The starting design is an antibody Fv directed at a Flavobacteriaceae N-acetyltransferase, possibly a single domain of that protein. All structures and outcomes here are computed, with binding judged by a model and never measured. Numbering runs sequentially along each chain.

Target: MSLEIKKNDFLRQFETKIEDCLIKLEYSEQAKNIFLTRFEIHKSLPAEKYQDLFIKLVLDQLAEEEHKVVPTCPKVAAFFKKHRAEYKHLLPAGITL

Starting design: VH: QVQLVESGGGVVKPGGSLRVSCVVSGFTVGKYFMHWVRQAPGKGLEWVSSIIGETDITNYAESVKGRFTISRDNAKNSLYLQMNSLRAEDTAVYYCARRLDPRNPLFDLAPWGQGTLVTVSS VL: QAVVTQPPSVSGAPGQRVIISCTGSGSNNFSGNYVHWYQQLPGTAPKLLIYGNNKRPSGVPDRFSGSKSGTSASLAITGLQAEDEADYYCQSLLGAAQLVFGGGTKLTVL

A model of the two together, with the target as the first chain:
């Protein structure tokens, strides 16, 4: 299961399109810390199919780039709580969920 | 008309506990990063704790970690700081503060409340 | 532990320009992070004066300006006025969500 994730630095968002329907996750960057702030998925797309997959692929990319991640978006925070063992290492030291 | 009003300060003995509160109006407490900052009499500002966004992500200064707990109650539009195992060096005015922009985590603080005094004295 | 250093005091005459410096130790505190400035008048809560290195909130006069270069940040006050006599704090982010304040600078208007 894979989507092509594009990092749009001008709009400060991770994005993909599925049949011209947008999925995006807005970010803010300060040093090596990435704040994942707002998730949006086009209402024509089934969120239960694409939401967790998209978040997973973004987090995996950020992990490869040695970023720390602060999930201020509720949907991303929920993903971290559900997959804690796998993604806890992305949280900066001292951050508690 | 955004307001933050702290309360619950007072005199407490070393080793005691106290909870300070911050009631907010003009915004929803759960939508903003919220912070506690303290100032000992005649001294500078010291960050104490933050609660971040809608996710209940928290962080603490090393000097208070394990003793203080930040929390919020969205129904009462209130922020709390539970302070346990209090020490003389915890004596300070405690301010609550909000970050300026809820979507951009610059950690700039505006506005601030007026503060509530906590005195830890034998 | 990261240290943010300010001179303990500065002074100037009315109408003059003063600069308050803010220096981070550990080099990385300021290179990827923003610096903010607060004014604290006697007996009052701090007030945000400059944010994001150089931006002014609504209601702050343009005689207050901020800048940042490397590990150093500056607050400049031009056209100094008696009511500018206050304590000034810089503040930055340490790590992901730890806030750090400078020790504060007392400005005296002569």
């Amino acid at each position: 299961m894979s989507l092509e994730i594009k990092k749009n630095d001008f709009l400060r968002q991770f994005e993909t399109k599925i049949e011209d329907c947008l999925i995006k996750l807005e970010y803010s960057e300060q040093a090596k810390n990435i704040f994942l702030t707002r998730f949006e998925i086009h209402k024509s797309l089934p969120a239960e199919k694409y939401q967790d997959l998209f978040i997973k692929l973004v987090l995996d990319q950020l992990a490869e780039e040695e970023h720390k991640v602060v999930p201020t978006c509720p949907k991303v925070a929920a993903f971290f709580k559900k997959h804690r063992a796998e993604y806890k290492h992305l949280l900066p030291a001292g951050i508690t969920l | 008309q955004v307001q933050l009003v702290e309360s619950g300060g007072g005199v407490v003995k070393p080793g005691g506990s106290l909870r300070v509160s911050c009631v907010v109006s003009g915004f929803t407490v759960g939508k903003y990063f919220m912070h506690w900052v303290r100032q000992a009499p005649g001294k500078g500002l010291e960050w104490v704790s933050s609660i971040i966004g809608e996710t209940d992500i928290t962080n603490y200064a090393e000097s208070v970690k394990g003793r203080f707990t930040i929390s919020r109650d969205n129904a009462k539009n209130s922020l709390y700081l539970q302070m346990n195992s209090l020490r003389a060096e915890d004596t300070a005015v405690y301010y609550c503060a909000r970050r300026l922009d809820p979507r951009n985590p610059l950690f700039d603080l505006a506005p601030w409340g007026q503060g509530t005094l906590v005195t830890v004295s034998s | 532990q990261a240290v943010v250093t300010q001179p303990p005091s500065v002074s100037g005459a009315p109408g003059q320009r003063v600069i308050i410096s803010c220096t981070g130790s550990g080099s990385n505190n300021f290179s990827g992070n923003y610096v903010h400035w607060y004014q604290q008048l006697p007996g009052t809560a701090p007030k945000l004066l400059i944010y994001g290195n150089n931006k002014r909130p609504s209601g702050v006069p343009d005689r207050f300006s901020g800048s940042k270069s490397g590990t150093s940040a500056s607050l400049a006050i031009t056209g100094l006025q008696a009511e500018d006599e206050a304590d000034y704090y810089c503040q930055s982010l340490l790590g992901a969500a730890q806030l750090v304040f400078g020790g504060g600078t007392k400005l005296t208007v002569l």

CDR-H2 lies against target P71, T72, P74, A77 and the terminal loop at I95 to L97. CDR-H3 and the VL loops cover the strands bearing target Q30, N33 and F35, and the turn at A31.

Round 1 combines VH T58H and VH N104L, and predicted affinity is essentially unchanged. VH H58 keeps the backbone hydrogen bond to target T96, which needs no particular side chain, and adds packing there. In CDR-H3, L104 makes no stable contact where asparagine grazed target S28. Neither mutation is kept.

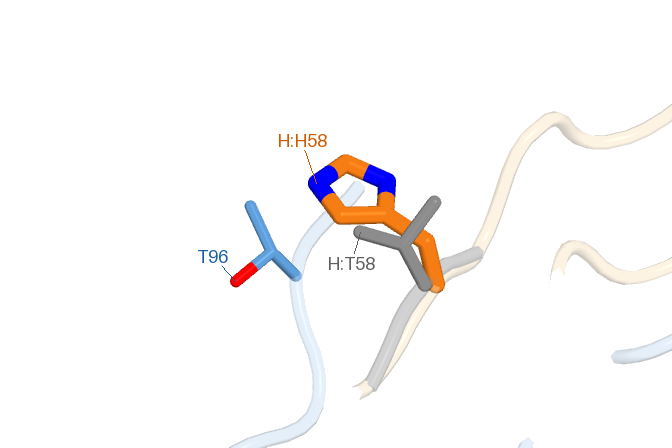
VH T58H beside target T96, with the old side chain gray, the new one orange and target residues blue, as in all close-ups. The close-ups each come from a single predicted structure, whose polar contacts are dashed; only those that persist from model to model count as bonds in the text.

In round 2, VL Y34L scores level with the running best and is set aside. This CDR-L1 position trades ring packing on target Q30 for a backbone hydrogen bond to it, while VH N59 gains packing on target G94. The changes may offset each other.

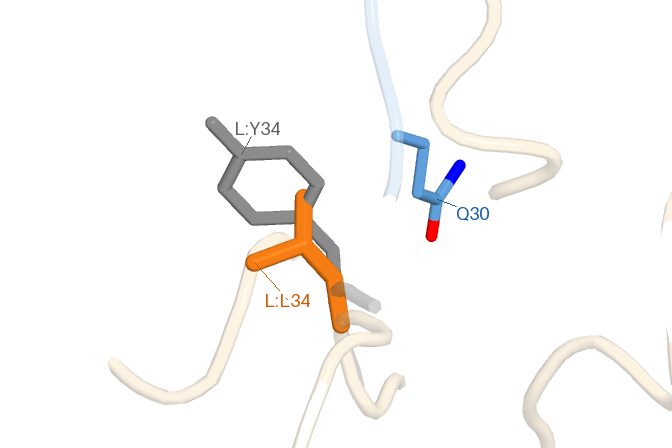
VL Y34L beside target Q30.

VH I57L and VH T58I, paired in round 3, leave the modelled interface about as good as before. Leucine covers the same hydrophobic target residues as isoleucine (P71, I95 and L97), and the backbone bond to target T96 persists. The starting design remains the running best.

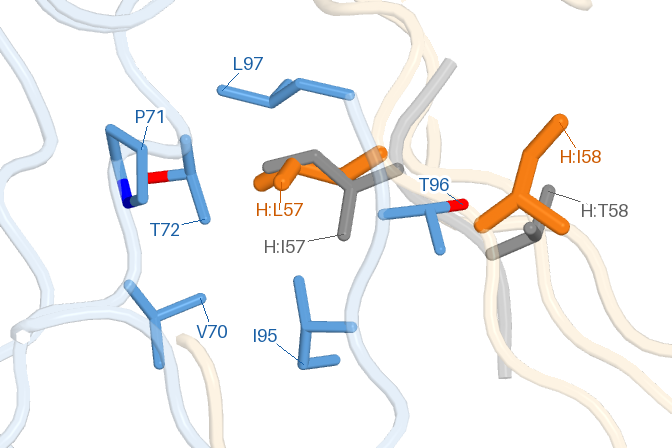
VH I57L and T58I with target V70 to T72 and I95 to L97.

Round 4 introduces VL A96M, and predicted affinity decreases. The CDR-L3 alanine packed on target P92, and a long methionine may not fit there. The mutant's placement is too uncertain to confirm this, and it is dropped.

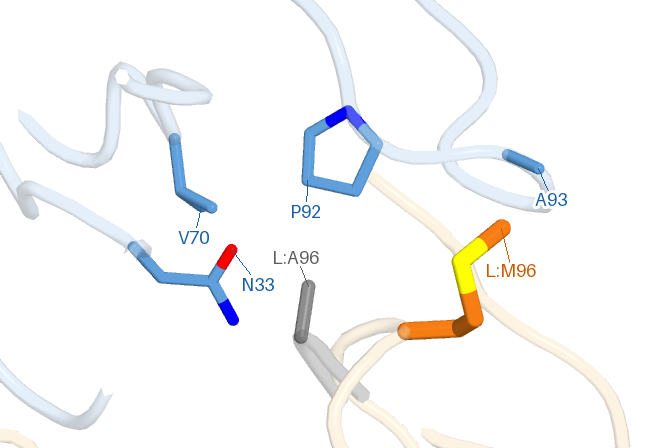
VL A96M near target N33, P92 and A93.

With VH T58I and VL G95D in round 5, the modelled interface improves, and both are carried forward. Each position retains its backbone hydrogen bond, to target T96 and N33 respectively, while VL A96 loses its packing on target P92. These contacts do not explain the gain, although aspartate does bring a negative charge to the region of target K32.

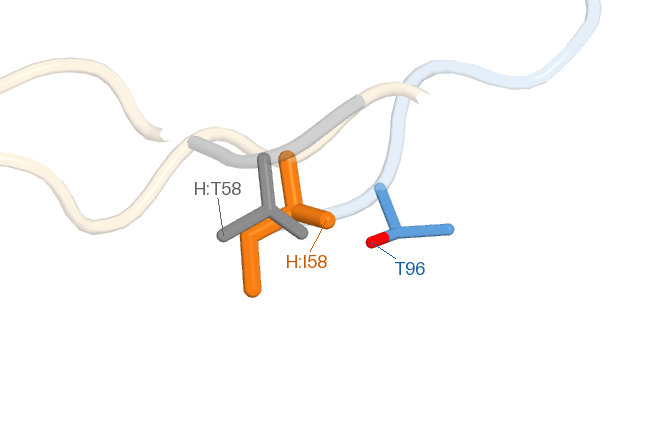
VH T58I beside target T96.

Round 6 tests VH F107I with VL L93Q, and the pair scores far below the running best and is discarded. VH F107 packed on target F35 and VL L93 on target Q30, but the mutant cannot be placed reliably. Shrinking one hydrophobic side chain while making the other polar may undermine this patch.

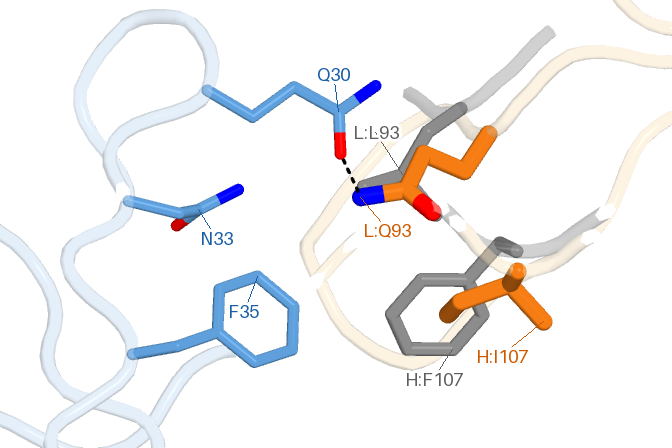
VL L93Q and VH F107I with target Q30, N33 and F35.

For VH P105N with VH F107E in round 7, predicted affinity decreases sharply. Proline packed on target S28, F35 and T37 and made a backbone hydrogen bond to Q30, while phenylalanine also packed on F35. No dependable structure emerges, but a more flexible CDR-H3 and a charge against an aromatic ring are plausible costs. Both mutations are dropped.

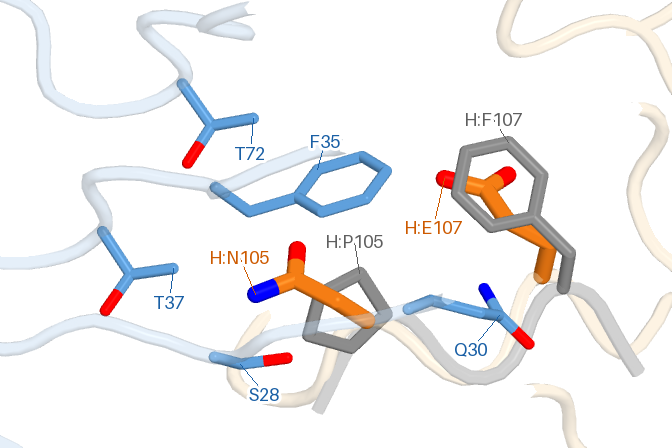
VH P105N and F107E with target S28, Q30, F35 and T37.

Round 8 joins VH I57L to VL L94S; the design scores above the running best and replaces it. VH L57 preserves the packing on target P71, I95 and L97. VL S94 lightly touches target A31 as well as N33, which leucine only grazed, and VH P105 stops packing on target S28. Serine may suit this polar edge, but the contacts offer no clear cause.

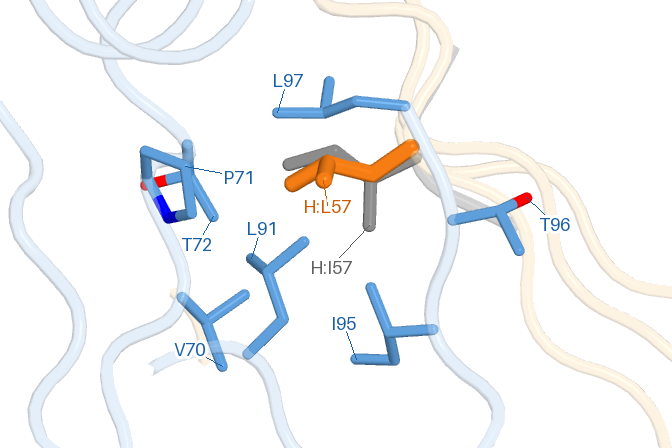
VH I57L among target V70, P71, I95 and L97.

VH T55S, in round 9, has little effect on predicted affinity and is not retained. Packing at this CDR-H2 position shifts from target A77 to T72, so the threonine methyl appears dispensable. Elsewhere, VH R103 gains packing on target R38, and VL N33 loses it on target A31.

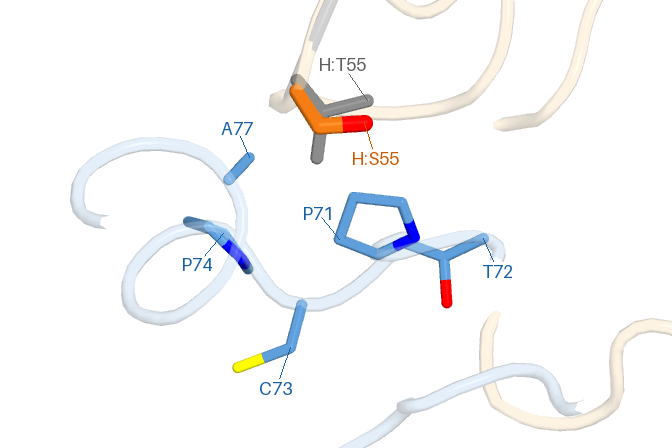
VH T55S near target T72, P74 and A77.

In round 10, VH N59V scores about the same as the running best, which stands. Valine packs on target I95 as asparagine did, suggesting that this contact does not need the amide.

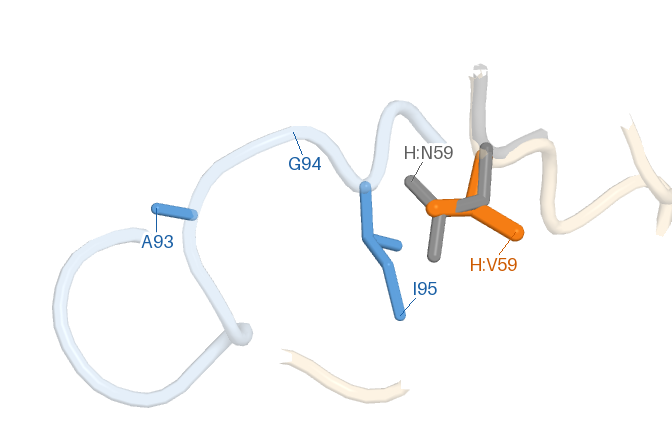
VH N59V beside target A93, G94 and I95.

Round 11 pairs VH F33M with VH F107I, and the modelled interface holds steady, so neither is adopted. In CDR-H1, methionine gives up the packing on target T72, while VH I107 still packs on target F35. VH P105 regains target S28, and VL hydrogen bonds to target A31 and N33 lapse. Since isoleucine is tolerated here, suspicion for round 6 falls on VL L93Q or that combination, though the backgrounds differ.

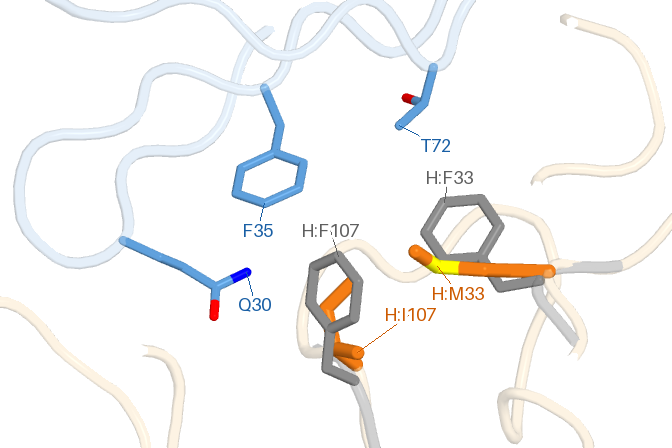
VH F107I and F33M with target Q30, F35 and T72.

Round 12 brings VH I52D and VL G32S, and predicted affinity increases. Both positions loosen their direct contacts: VH D52 only grazes target T72, where isoleucine packed, and VL S32 brushes target E29 to A31 without glycine's backbone bond to A31. However, VL Y34 gains a backbone hydrogen bond to target Q30, and VL D95 exchanges its bond to target N33 for one to the K32 backbone. The benefit may lie in this resettling of the VL loops. Both mutations are carried forward.

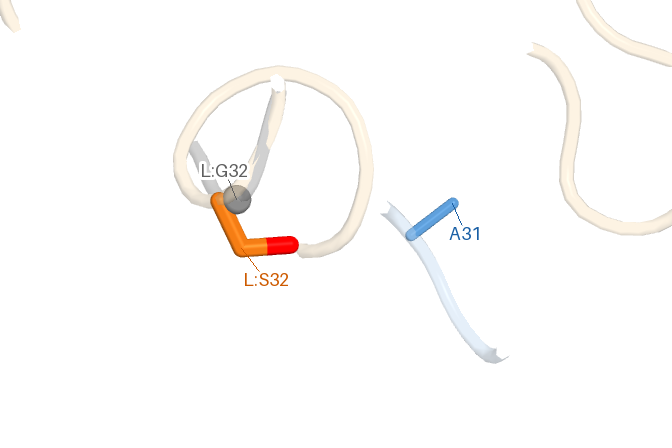
VL G32S beside target A31.

VH D56P in round 13 makes no appreciable difference to predicted affinity and is left out. Proline packs on target L97, which aspartate merely brushed, but neighbouring VH T55 loses a backbone hydrogen bond to target K81, perhaps cancelling the gain.

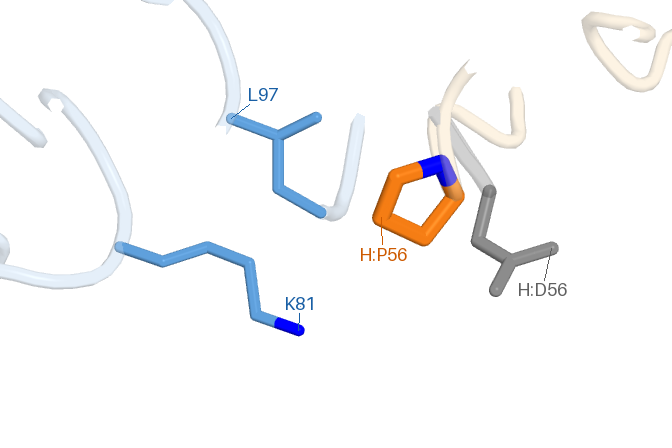
VH D56P near target K81 and L97.

Round 14 makes the single mutation VL N33S, and the modelled interface improves, giving a new running best. Asparagine packed on target A31, whereas serine only skims Q30 and A31. Meanwhile VL D95 forms a salt bridge with target K32, so the smaller side chain may help indirectly, by letting the loops settle around the turn.

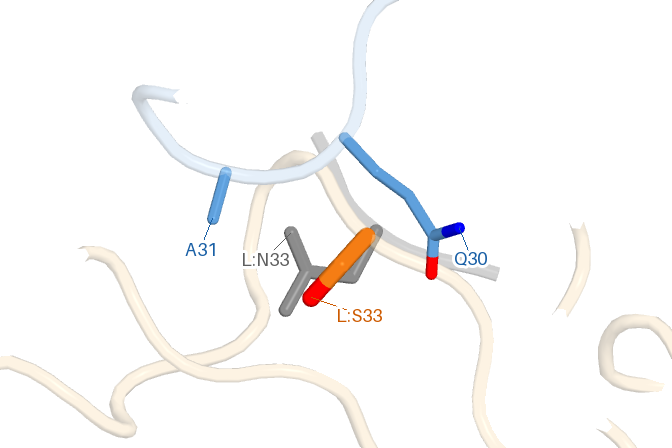
VL N33S beside target Q30 and A31.

In round 15, VL S31A scores on a par with the running best and is not kept. Neither side chain contacts the target consistently, and a new backbone hydrogen bond from VH L106 to target Q30 brings no evident advantage.

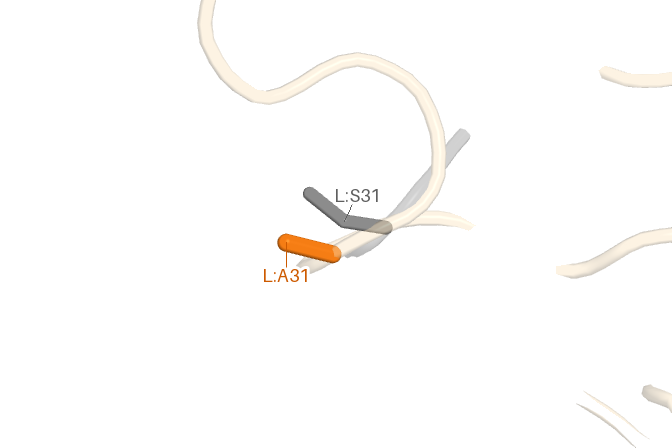
VL S31A, with no target residue close enough to be drawn.

Round 16 combines VH R99D and VL A96N; predicted affinity stays about the same, and the running best is retained. VH position 99 has no stable target contact with either charge, and VL N96 grazes target N33 and P92 as alanine did. The salt bridge to target K32 and backbone bonds from VH T55 and P105 disappear, possibly offset by VH K65 packing on target G94 and VH L106 bonding to Q30.

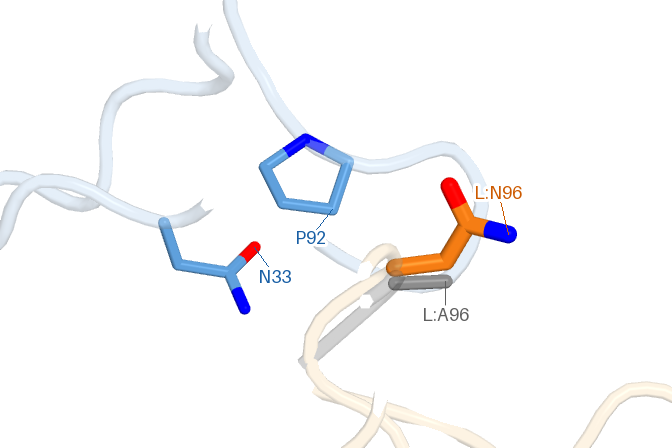
VL A96N near target N33 and P92.

With VH N104D and VL A97V in round 17, the modelled interface is no better or worse, and neither is kept. VH position 104 remains without a stable contact. VL V97 extends alanine's packing on target P92 to F35 and I95, but loses its backbone bond to N33, which VL D95 picks up. Several CDR-H2 and framework contacts also lapse, so the wider packing may come at a price.

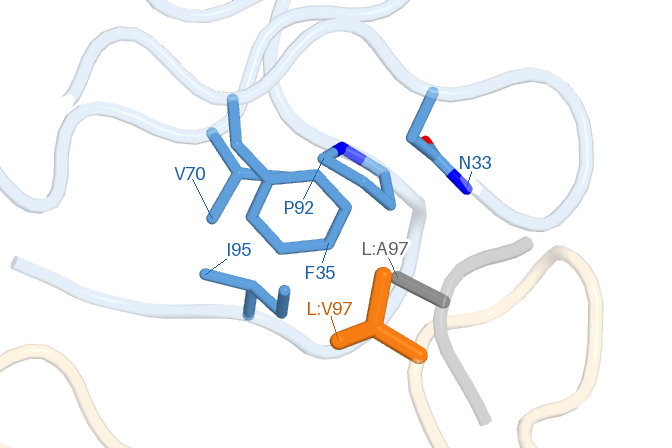
VL A97V among target N33, F35, P92 and I95.

The best design overall is that of round 14, which scores far above the start and has a confidently predicted interface. It carries VH I52D, I57L and T58I with VL G32S, N33S, L94S and G95D.

Final design: VH: QVQLVESGGGVVKPGGSLRVSCVVSGFTVGKYFMHWVRQAPGKGLEWVSSIDGETDLINYAESVKGRFTISRDNAKNSLYLQMNSLRAEDTAVYYCARRLDPRNPLFDLAPWGQGTLVTVSS VL: QAVVTQPPSVSGAPGQRVIISCTGSGSNNFSSSYVHWYQQLPGTAPKLLIYGNNKRPSGVPDRFSGSKSGTSASLAITGLQAEDEADYYCQSLSDAAQLVFGGGTKLTVL

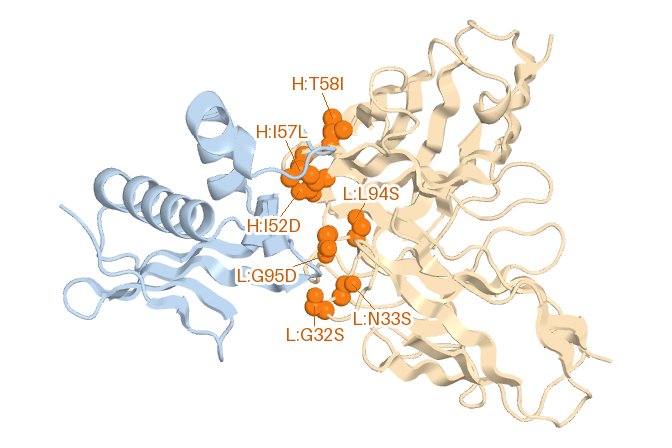
The final complex, with the target pale blue, the binder pale orange and side chains that differ from the start as orange spheres.

The predictions favor hydrophobic cover on two target patches. VH L57 lies on target V70, P71, I95 and L97, where isoleucine also serves. VH F107 and VL L93 meet target F35, with VH P105 nearby bonding to Q30. Along the target's terminal loop, backbone pairing of VH I58 with T96 and VH Y60 with G94 holds the edge, and position 58 accepts varied side chains.

Around the target turn from Q30 to N33, the predictions favor small polar residues, with serines at VL 32, 33 and 94 and an aspartate at VL 95 facing K32. Of these, only VL N33S was tested alone, and the salt bridge appears dispensable. The changes to avoid are methionine at VL 96 and paired mutations that put polar or charged side chains in place of the hydrophobic cover around target F35.